Substitutions in a VHH against a Parcubacteria Peptidase A2 domain protein

The surface covered by this nanobody is a mixed one: greasy strand residues lie beside an arginine, with a short helix on one side and proline-containing loops on the other. It belongs to a Peptidase A2 domain-containing protein from the Parcubacteria group, possibly one domain of a longer chain. Every structure and every binding effect described here is computed; none has been measured.

Target sequence: MAWSKYKYTCQADGEGGFACDLPFIVVKLHLGSRTMRVTALIDSGCTTTHIRTDIASALGLDLSAAKEKNSSGITGSAIGKHLKMQIEIEGHGGPFESPAVFIPSLPVPMLLGQNNFFDKFNVKFEKQKASFFIERIAD

Starting binder sequence: EVQLVESGGGLVQAGGSLGLSCSASGLVLSAYDIGWYRQAPGKQREFVARITVLGIINYADTVKGRFTISRDNAKNTVYLQMNSLKPEDTAVYYCSSRLLDESPYWGQGTLVTVSS

Predicted structure:
Amino acid sequence: MAWSKYKYTCQADGEGGFACDLPFIVVKLHLGSRTMRVTALIDSGCTTTHIRTDIASALGLDLSAAKEKNSSGITGSAIGKHLKMQIEIEGHGGPFESPAVFIPSLPVPMLLGQNNFFDKFNVKFEKQKASFFIERIAD
Amino acid sequence: EVQLVESGGGLVQAGGSLGLSCSASGLVLSAYDIGWYRQAPGKQREFVARITVLGIINYADTVKGRFTISRDNAKNTVYLQMNSLKPEDTAVYYCSSRLLDESPYWGQGTLVTVSS
Repeated sequence: MAWSKYKYTCQADGEGGFACDLPFIVVKLHLGSRTMRVTALIDSGCTTTHIRTDIASALGLDLSAAKEKNSSGITGSAIGKHLKMQIEIEGHGGPFESPAVFIPSLPVPMLLGQNNFFDKFNVKFEKQKASFFIERIAD
Repeated sequence: EVQLVESGGGLVQAGGSLGLSCSASGLVLSAYDIGWYRQAPGKQREFVARITVLGIINYADTVKGRFTISRDNAKNTVYLQMNSLKPEDTAVYYCSSRLLDESPYWGQGTLVTVSS
């Protein structure tokens, strides 16, 4: 797979300029024939991909059978419901299965973590150019 | 299919208040940057208010202090509360949703008329 270039998300900084701070990408979530596109933050400090629970509700995902356990990241640990999800980075080889933890109070819709996003994708950050790159690792 | 539906438009006297709603199907609004825009007859569509995926809120200078954007995740709905309305606020108001730098989805619009 070839490298795809992405821009850091830019927003007004309150001083007449822009801050391009965070590496967001669009992720497509799959539940059977249902799909939903969400904004996800690439987070190398996160072990398991995190998804906010209102996303699960909107997709029609039933979390009642999910196991509760601690999840951990750079901001600490939380108890969340764990399931496997089919996720897709469009243009990068179709859906793949990832473990995910569903957290009610997540400040972003989704975090892409070490397992299985960084297992399957190389990521290169060029922050000074407000750019990052993603390449799916060949099987 | 993604649909955005605005509601709550109508006729109101200057100095009055009106609440608009934007409901969505086929997407979750809290995962998108959500904006309100308005278009008066013969004018270009202009920015009114925005709530980003991070919850950061911005307003156009012409509405600051009078309008409030808010979001109800349980109802998948974004609101625009408009207070101290002026005749120059008369326009069709549009809800917009955007994923990062992609082309936005637009609603059909709701007419707000402010009489003097």

Numbering runs sequentially along each chain, so the binder's numbers are not those of a standard antibody scheme.

In the starting model, CDR1 of the binder lies along the target's strands and helix: V28 packs against M36 and I55, S30 hydrogen-bonds to R52 and D54, and A31 meets V38 and P109 while its backbone bonds to T39. In CDR2, V53 covers T39 and P109, and L54 rests on F24. In CDR3, L99 covers V26, R37 and V38, L100 reaches F24, I25, V26 and T39, and E102 forms a salt bridge with R37. This design is the first reference. Each trial changes the current reference, which is replaced only when a trial improves on it.

1. Trial 1 combines L27Y + Y32F, both in CDR1 of the binder. L27 has no lasting contact with the target, and Y32 only grazes R37. The pair is predicted to be harmful, so the reference stays. Neither new side chain can be placed with confidence, and the contacts do not explain the loss or divide it between the two.

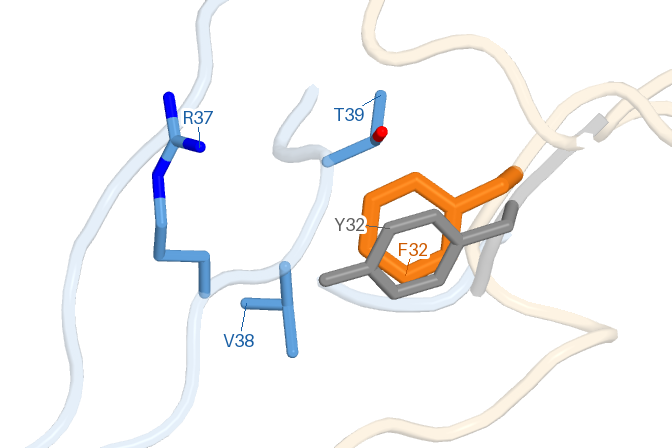
Close-up of Y32F in the binder, with target residues R37, V38 and T39. Here and below, any dashes link polar atoms that lie close in one sampled model; the text counts only contacts that most of the models share.

2. Trial 2 makes one substitution in CDR3, L99G. L99 is the leucine lying over V26, R37 and V38 of the target. The change is predicted to be strongly harmful, and the reference is kept. No reliable contact is modelled for G99. The likely reason is that glycine has no side chain with which to cover this largely apolar patch.

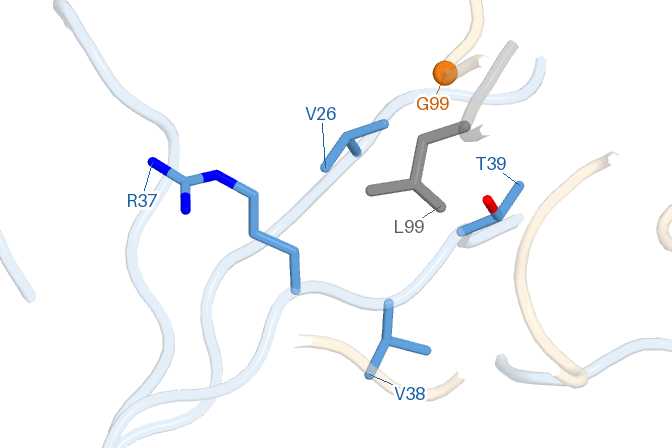
Close-up of L99G in the binder, with target residues V26, R37, V38 and T39.

3. Trial 3 turns to CDR2 with L54T, where the leucine packs against the target's F24. The result is predicted to be harmless, about level with the reference, which remains unchanged. T54 still packs against F24. Threonine is smaller and more polar, but the retained contact probably explains why so little changes.

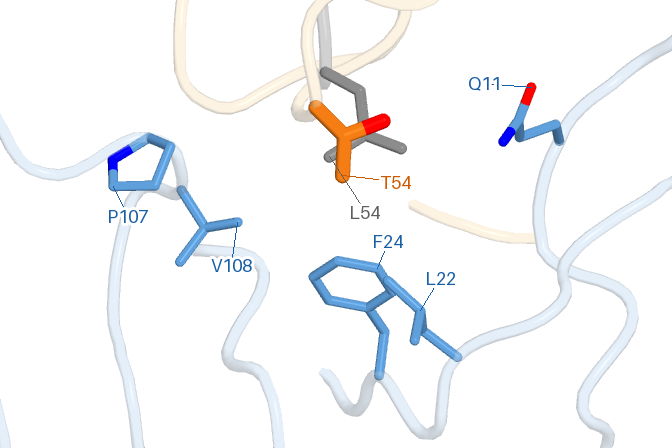
Close-up of L54T in the binder, with target residues Q11, L22, F24, P107 and V108.

4. Trial 4 pairs V53A + I56M in CDR2. V53 covers T39 and P109 of the target, while I56 just brushes Q11. Together they are predicted to be harmful, and the design is not carried forward. A53 keeps P109 but loses T39, and M56 finds no lasting partner. Alanine's smaller size may account for the lost contact, though the two effects cannot be separated.

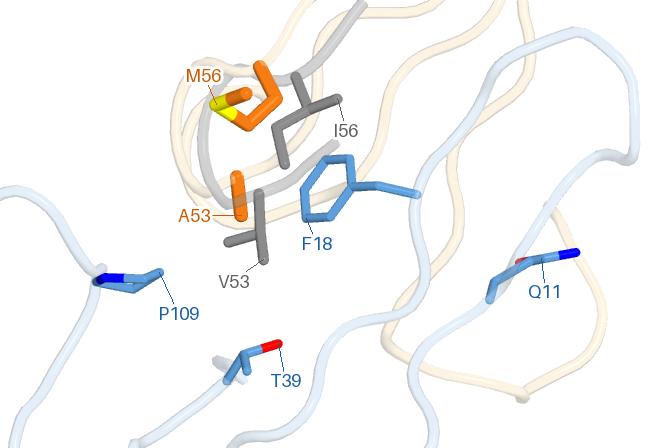
Close-up of V53A and I56M in the binder, with target residues Q11, F18, T39 and P109.

5. Trial 5 joins V53T in CDR2 + E102Q in CDR3. V53 again starts on T39 and P109, and E102 holds its salt bridge with the target's R37. This pair is predicted to be strongly harmful; the reference survives. Neither new residue has a dependable modelled contact. Glutamine carries no charge, so it cannot replace the salt bridge, but how much of the loss comes from either position is unknown.

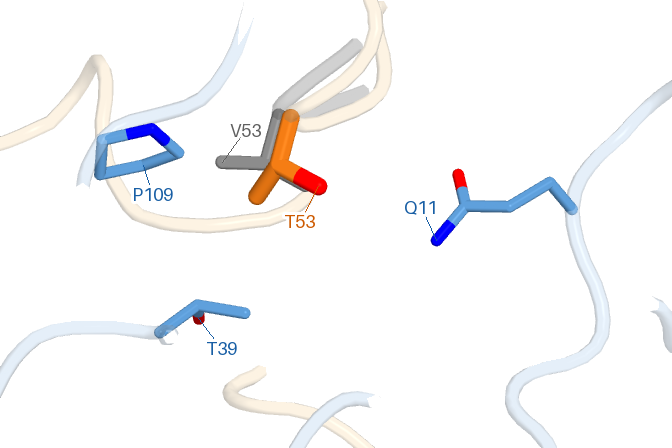
Close-up of V53T in the binder, with target residues Q11, T39 and P109.

6. Trial 6 tests V53F alone, at the CDR2 position that touches T39 and P109. The substitution is predicted to be helpful, and the design carrying it becomes the new reference. F53 keeps both old contacts and adds T9, Q11 and F24, while the neighbouring I56 now packs against A12. The larger aromatic side chain probably helps by covering more of this partly apolar surface.

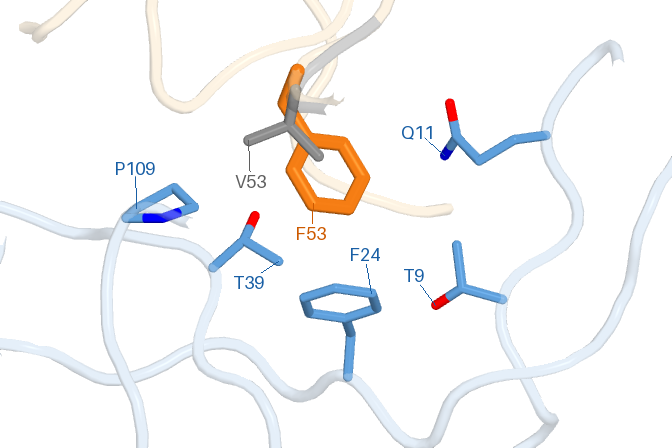
Close-up of V53F in the binder, with target residues T9, Q11, F24, T39 and P109.

7. Trial 7 returns to CDR3 with L99N, now in the F53 background. L99 still covers V26, R37 and V38 of the target. The prediction is strongly harmful, so L99 stays in the reference. N99 has no contact that can be trusted. A polar amide is probably a poor substitute for leucine against the two valines.

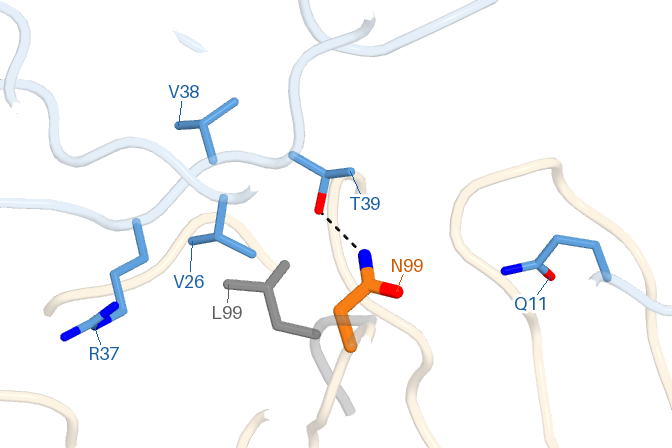
Close-up of L99N in the binder, with target residues Q11, V26, R37, V38 and T39.

8. Trial 8 combines Y32E in CDR1 + L100Y in CDR3. Y32 makes only a marginal contact with R37, whereas L100 packs against T9, F24, I25, V26 and T39. The combination is predicted to be strongly harmful, and neither change is kept. Both new residues lack a credible modelled placement. The contacts offer no clear reason, even though glutamate's charge is opposite to that of R37.

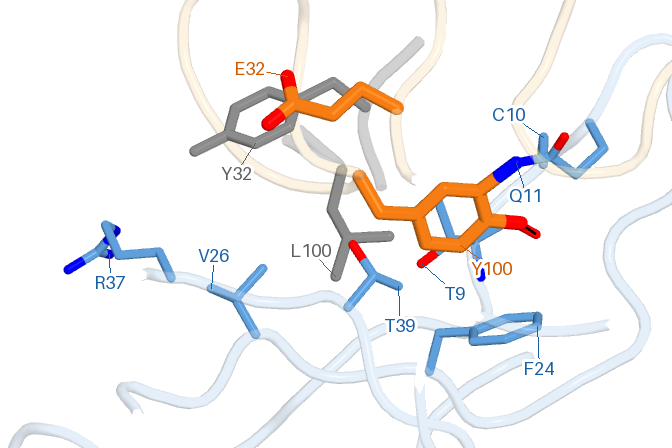
Close-up of Y32E and L100Y in the binder, with target residues T9, C10, Q11, F24, V26, R37 and T39.

9. Trial 9 pairs Y32F in CDR1 + L99N in CDR3. In the reference, Y32 grazes R37, and L99 covers V26, R37 and V38. The pair is predicted to be helpful and becomes the new reference. The binder shifts, and F32 now packs against V26, R37 and V38, while N99 only touches V26 lightly. V2 and L27 also reach R37, and the backbone of G26 bonds to the backbone of R37; in exchange, L54 leaves F24 and E102 loses its salt bridge. Since L99N alone fares badly in this same background, the likely explanation is that the aromatic ring of F32 takes over the apolar patch left by leucine.

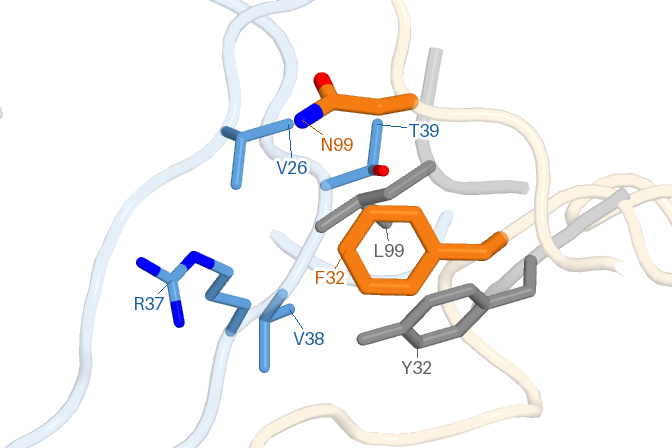
Close-up of Y32F and L99N in the binder, with target residues V26, R37, V38 and T39.

10. Trial 10 makes three changes, S30F + R50L + F53L. S30 in CDR1 hydrogen-bonds to D54 and, through its backbone, to R52; in CDR2, R50 packs against F18, and F53 covers F24, T39 and P109 with a backbone bond to R52. The set is predicted to be harmless, with no clear gain, and the reference stands. F30 packs against D54, I55 and A58, L50 has no steady contact, and L53 keeps the three packing contacts. New apolar contacts may offset the lost hydrogen bonds, but the separate contributions are unknown.

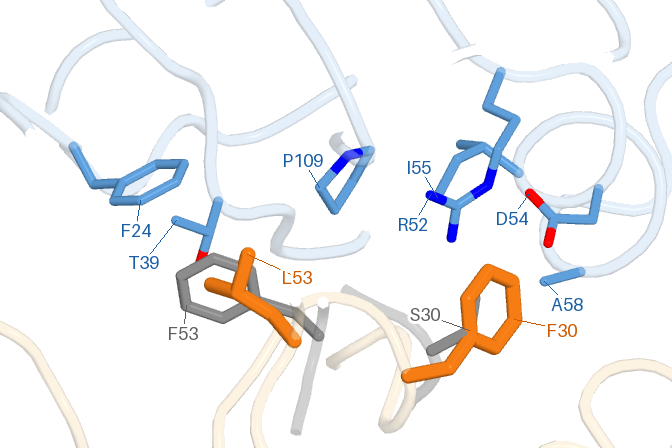
Close-up of S30F and F53L in the binder, with target residues F24, T39, R52, D54, I55, A58 and P109.

11. Trial 11 makes L27E in CDR1, where the leucine now lies against the target's R37. This is predicted to be harmful, and L27 is retained. E27 still packs there and even gains a salt bridge with R37, but contacts elsewhere disappear: R50 with F18, T52 with A12, and the backbone bond from F53 to R52. Those losses may outweigh the added charge pairing.

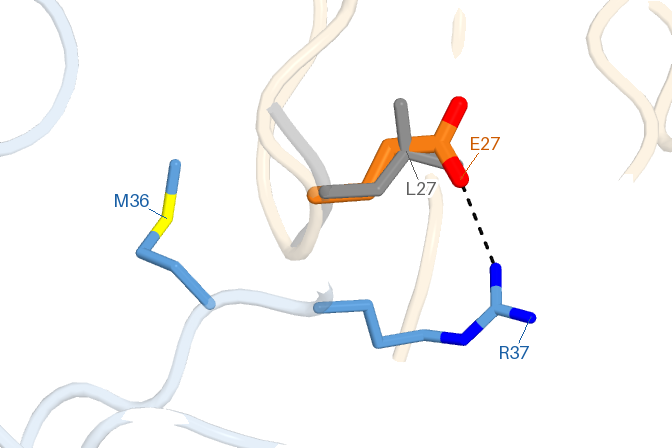
Close-up of L27E in the binder, with target residues M36 and R37.

12. Trial 12 revisits CDR2 with L54Y. Since the binder shifted, L54 has made only slight contact with Q11, P107 and V108. The substitution is predicted to be helpful, and Y54 enters the reference. It now packs firmly against P107, although R50 loses F18. A broad aromatic ring is well suited to packing against proline, which probably explains the gain.

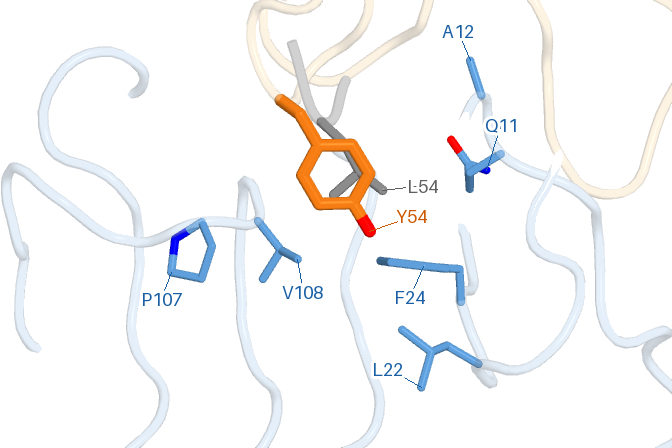
Close-up of L54Y in the binder, with target residues Q11, A12, L22, F24, P107 and V108.

13. Trial 13 is T52N, also in CDR2, where the threonine lightly meets A12 of the target. It is predicted to be harmless, neither gaining nor losing noticeably, and is not carried forward. The side chain of N52 hydrogen-bonds to the backbone of A12, while F53 gives up V108. One modest contact seems to be exchanged for another.

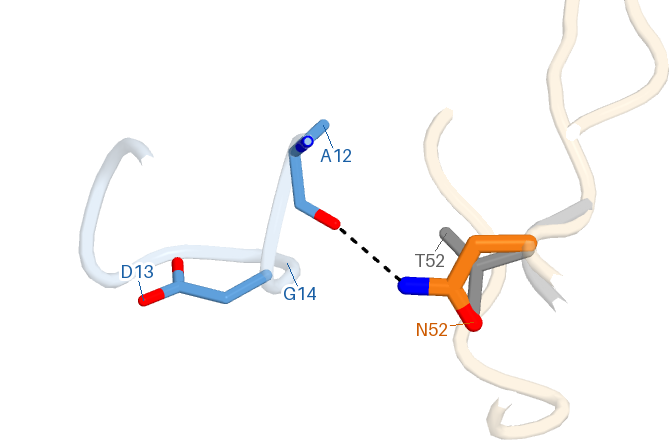
Close-up of T52N in the binder, with target residues A12, D13 and G14.

14. Trial 14 combines F32W in CDR1 + F53V in CDR2. F32 packs against V26, R37 and V38; F53 covers Q11, F24, T39, V108 and P109, and its backbone bonds to R52. The pair is predicted to be strongly harmful, leaving the reference as it was. Neither W32 nor V53 has a reliable placement. Valine is too small to match phenylalanine's coverage, but the part played by tryptophan cannot be told apart.

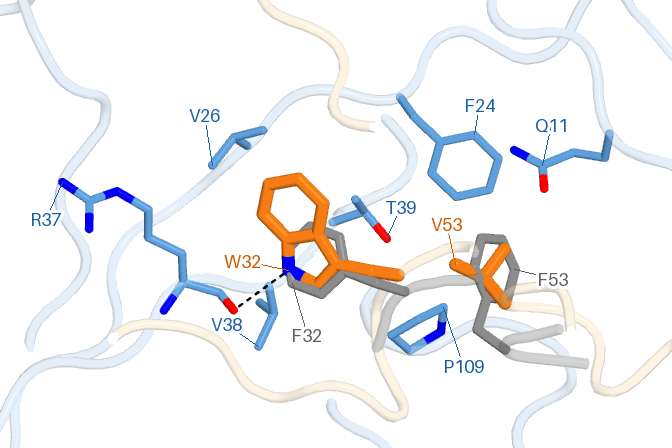
Close-up of F32W and F53V in the binder, with target residues Q11, F24, V26, R37, V38, T39 and P109.

15. Trial 15 brings together I34T in CDR1, I56T in CDR2 + L100G in CDR3. I34 has no steady target contact, I56 packs against G14, and L100 lies on F24 and T39. The trio is predicted to be helpful and becomes the reference. T34 and T56 make no lasting contact, and G100 only skims C10 and Q11. Nearby, however, N99 hydrogen-bonds to Q11, and D101 bonds to the backbone of C10 through both its own backbone and its side chain. Losing the bulk of L100 may let CDR3 settle into these polar contacts, though no single substitution can claim the gain.

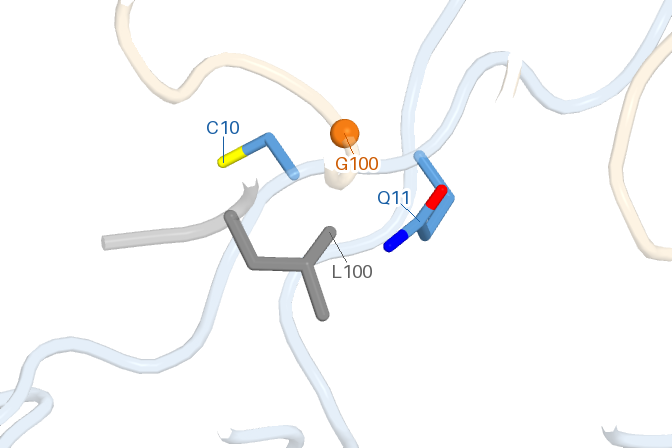
Close-up of L100G, with the old binder laid onto the new pose and target residues C10 and Q11.

16. Trial 16 changes A31W + F32W in CDR1 and E102S in CDR3. A31 packs against V38 and P109 with a backbone bond to T39, F32 covers V26, R37 and V38, and E102 packs against T9. Together the changes are predicted to be strongly harmful, and none is kept. No new side chain has a trustworthy contact. Two bulky tryptophans may simply not fit here, but the trial does not isolate them from E102S.

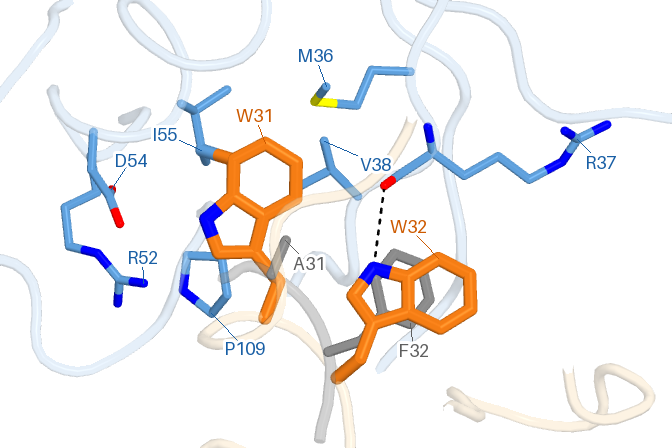
Close-up of A31W and F32W in the binder, with target residues M36, R37, V38, R52, D54, I55 and P109.

17. Trial 17 places an acid at the CDR1 leucine, L27D, where L27 packs against R37. It is predicted to be strongly harmful, so the reference does not change. D27 still packs against R37 and adds a salt bridge, and Y105 joins the same arginine. These contacts do not explain the size of the loss.

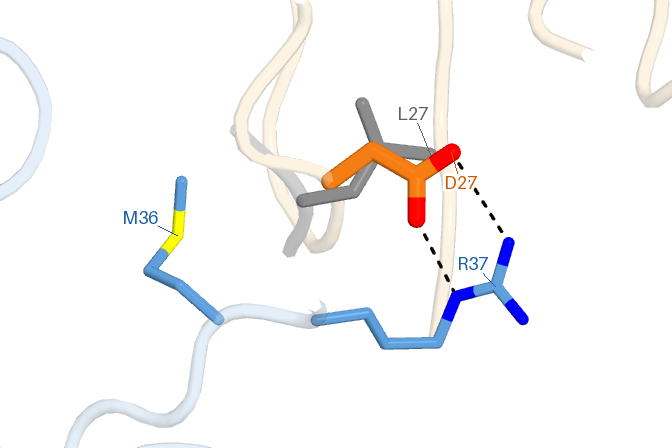
Close-up of L27D in the binder, with target residues M36 and R37.

The overall best is the design from trial 15, which carries Y32F, I34T, V53F, L54Y, I56T, L99N and L100G. It is predicted to be far better than the start, and its modelled interface is confident.

Final binder sequence: EVQLVESGGGLVQAGGSLGLSCSASGLVLSAFDTGWYRQAPGKQREFVARITFYGTINYADTVKGRFTISRDNAKNTVYLQMNSLKPEDTAVYYCSSRNGDESPYWGQGTLVTVSS

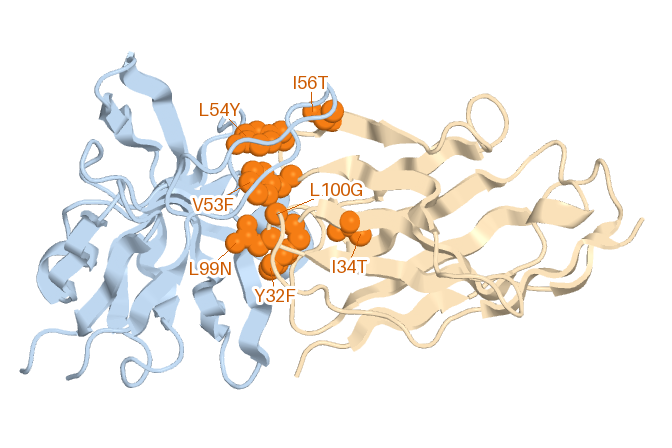
The whole final complex, with the target pale blue, the binder pale orange, and the side chains that differ from the start as orange spheres.

What this target wants from a binder

The predictions favor an apolar CDR1 against the strands. F32 covers V26, R37 and V38, while V28 reaches M36, V38, I55, A58 and L59. L27 is best left as leucine: both acids fare worse there despite pairing with R37. S30 and A31 supply hydrogen bonds to R52, D54 and T39, but a bulky residue at 30 is tolerated within one combination.

In CDR2, position 53 favors a large aromatic that can cover Q11, F24, V108 and P109. Alanine and threonine there appear only in losing pairs, so the case against them is suggestive. Position 54 accepts threonine in the original pose and gains from tyrosine against P107 in the shifted one.

In CDR3, the needs depend on the pose. L99 matters until F32 takes over its patch; afterwards N99 can bond to Q11, and D101 can bond to C10 and pair with K7. Glycine at 100 accompanies that arrangement, but its own effect is untested.

The main things to avoid are exposing the V26 and V38 patch without a replacement and putting an acid at 27 simply to pair with R37. Tryptophan at 32 also looks risky, though it has been tried only alongside other changes.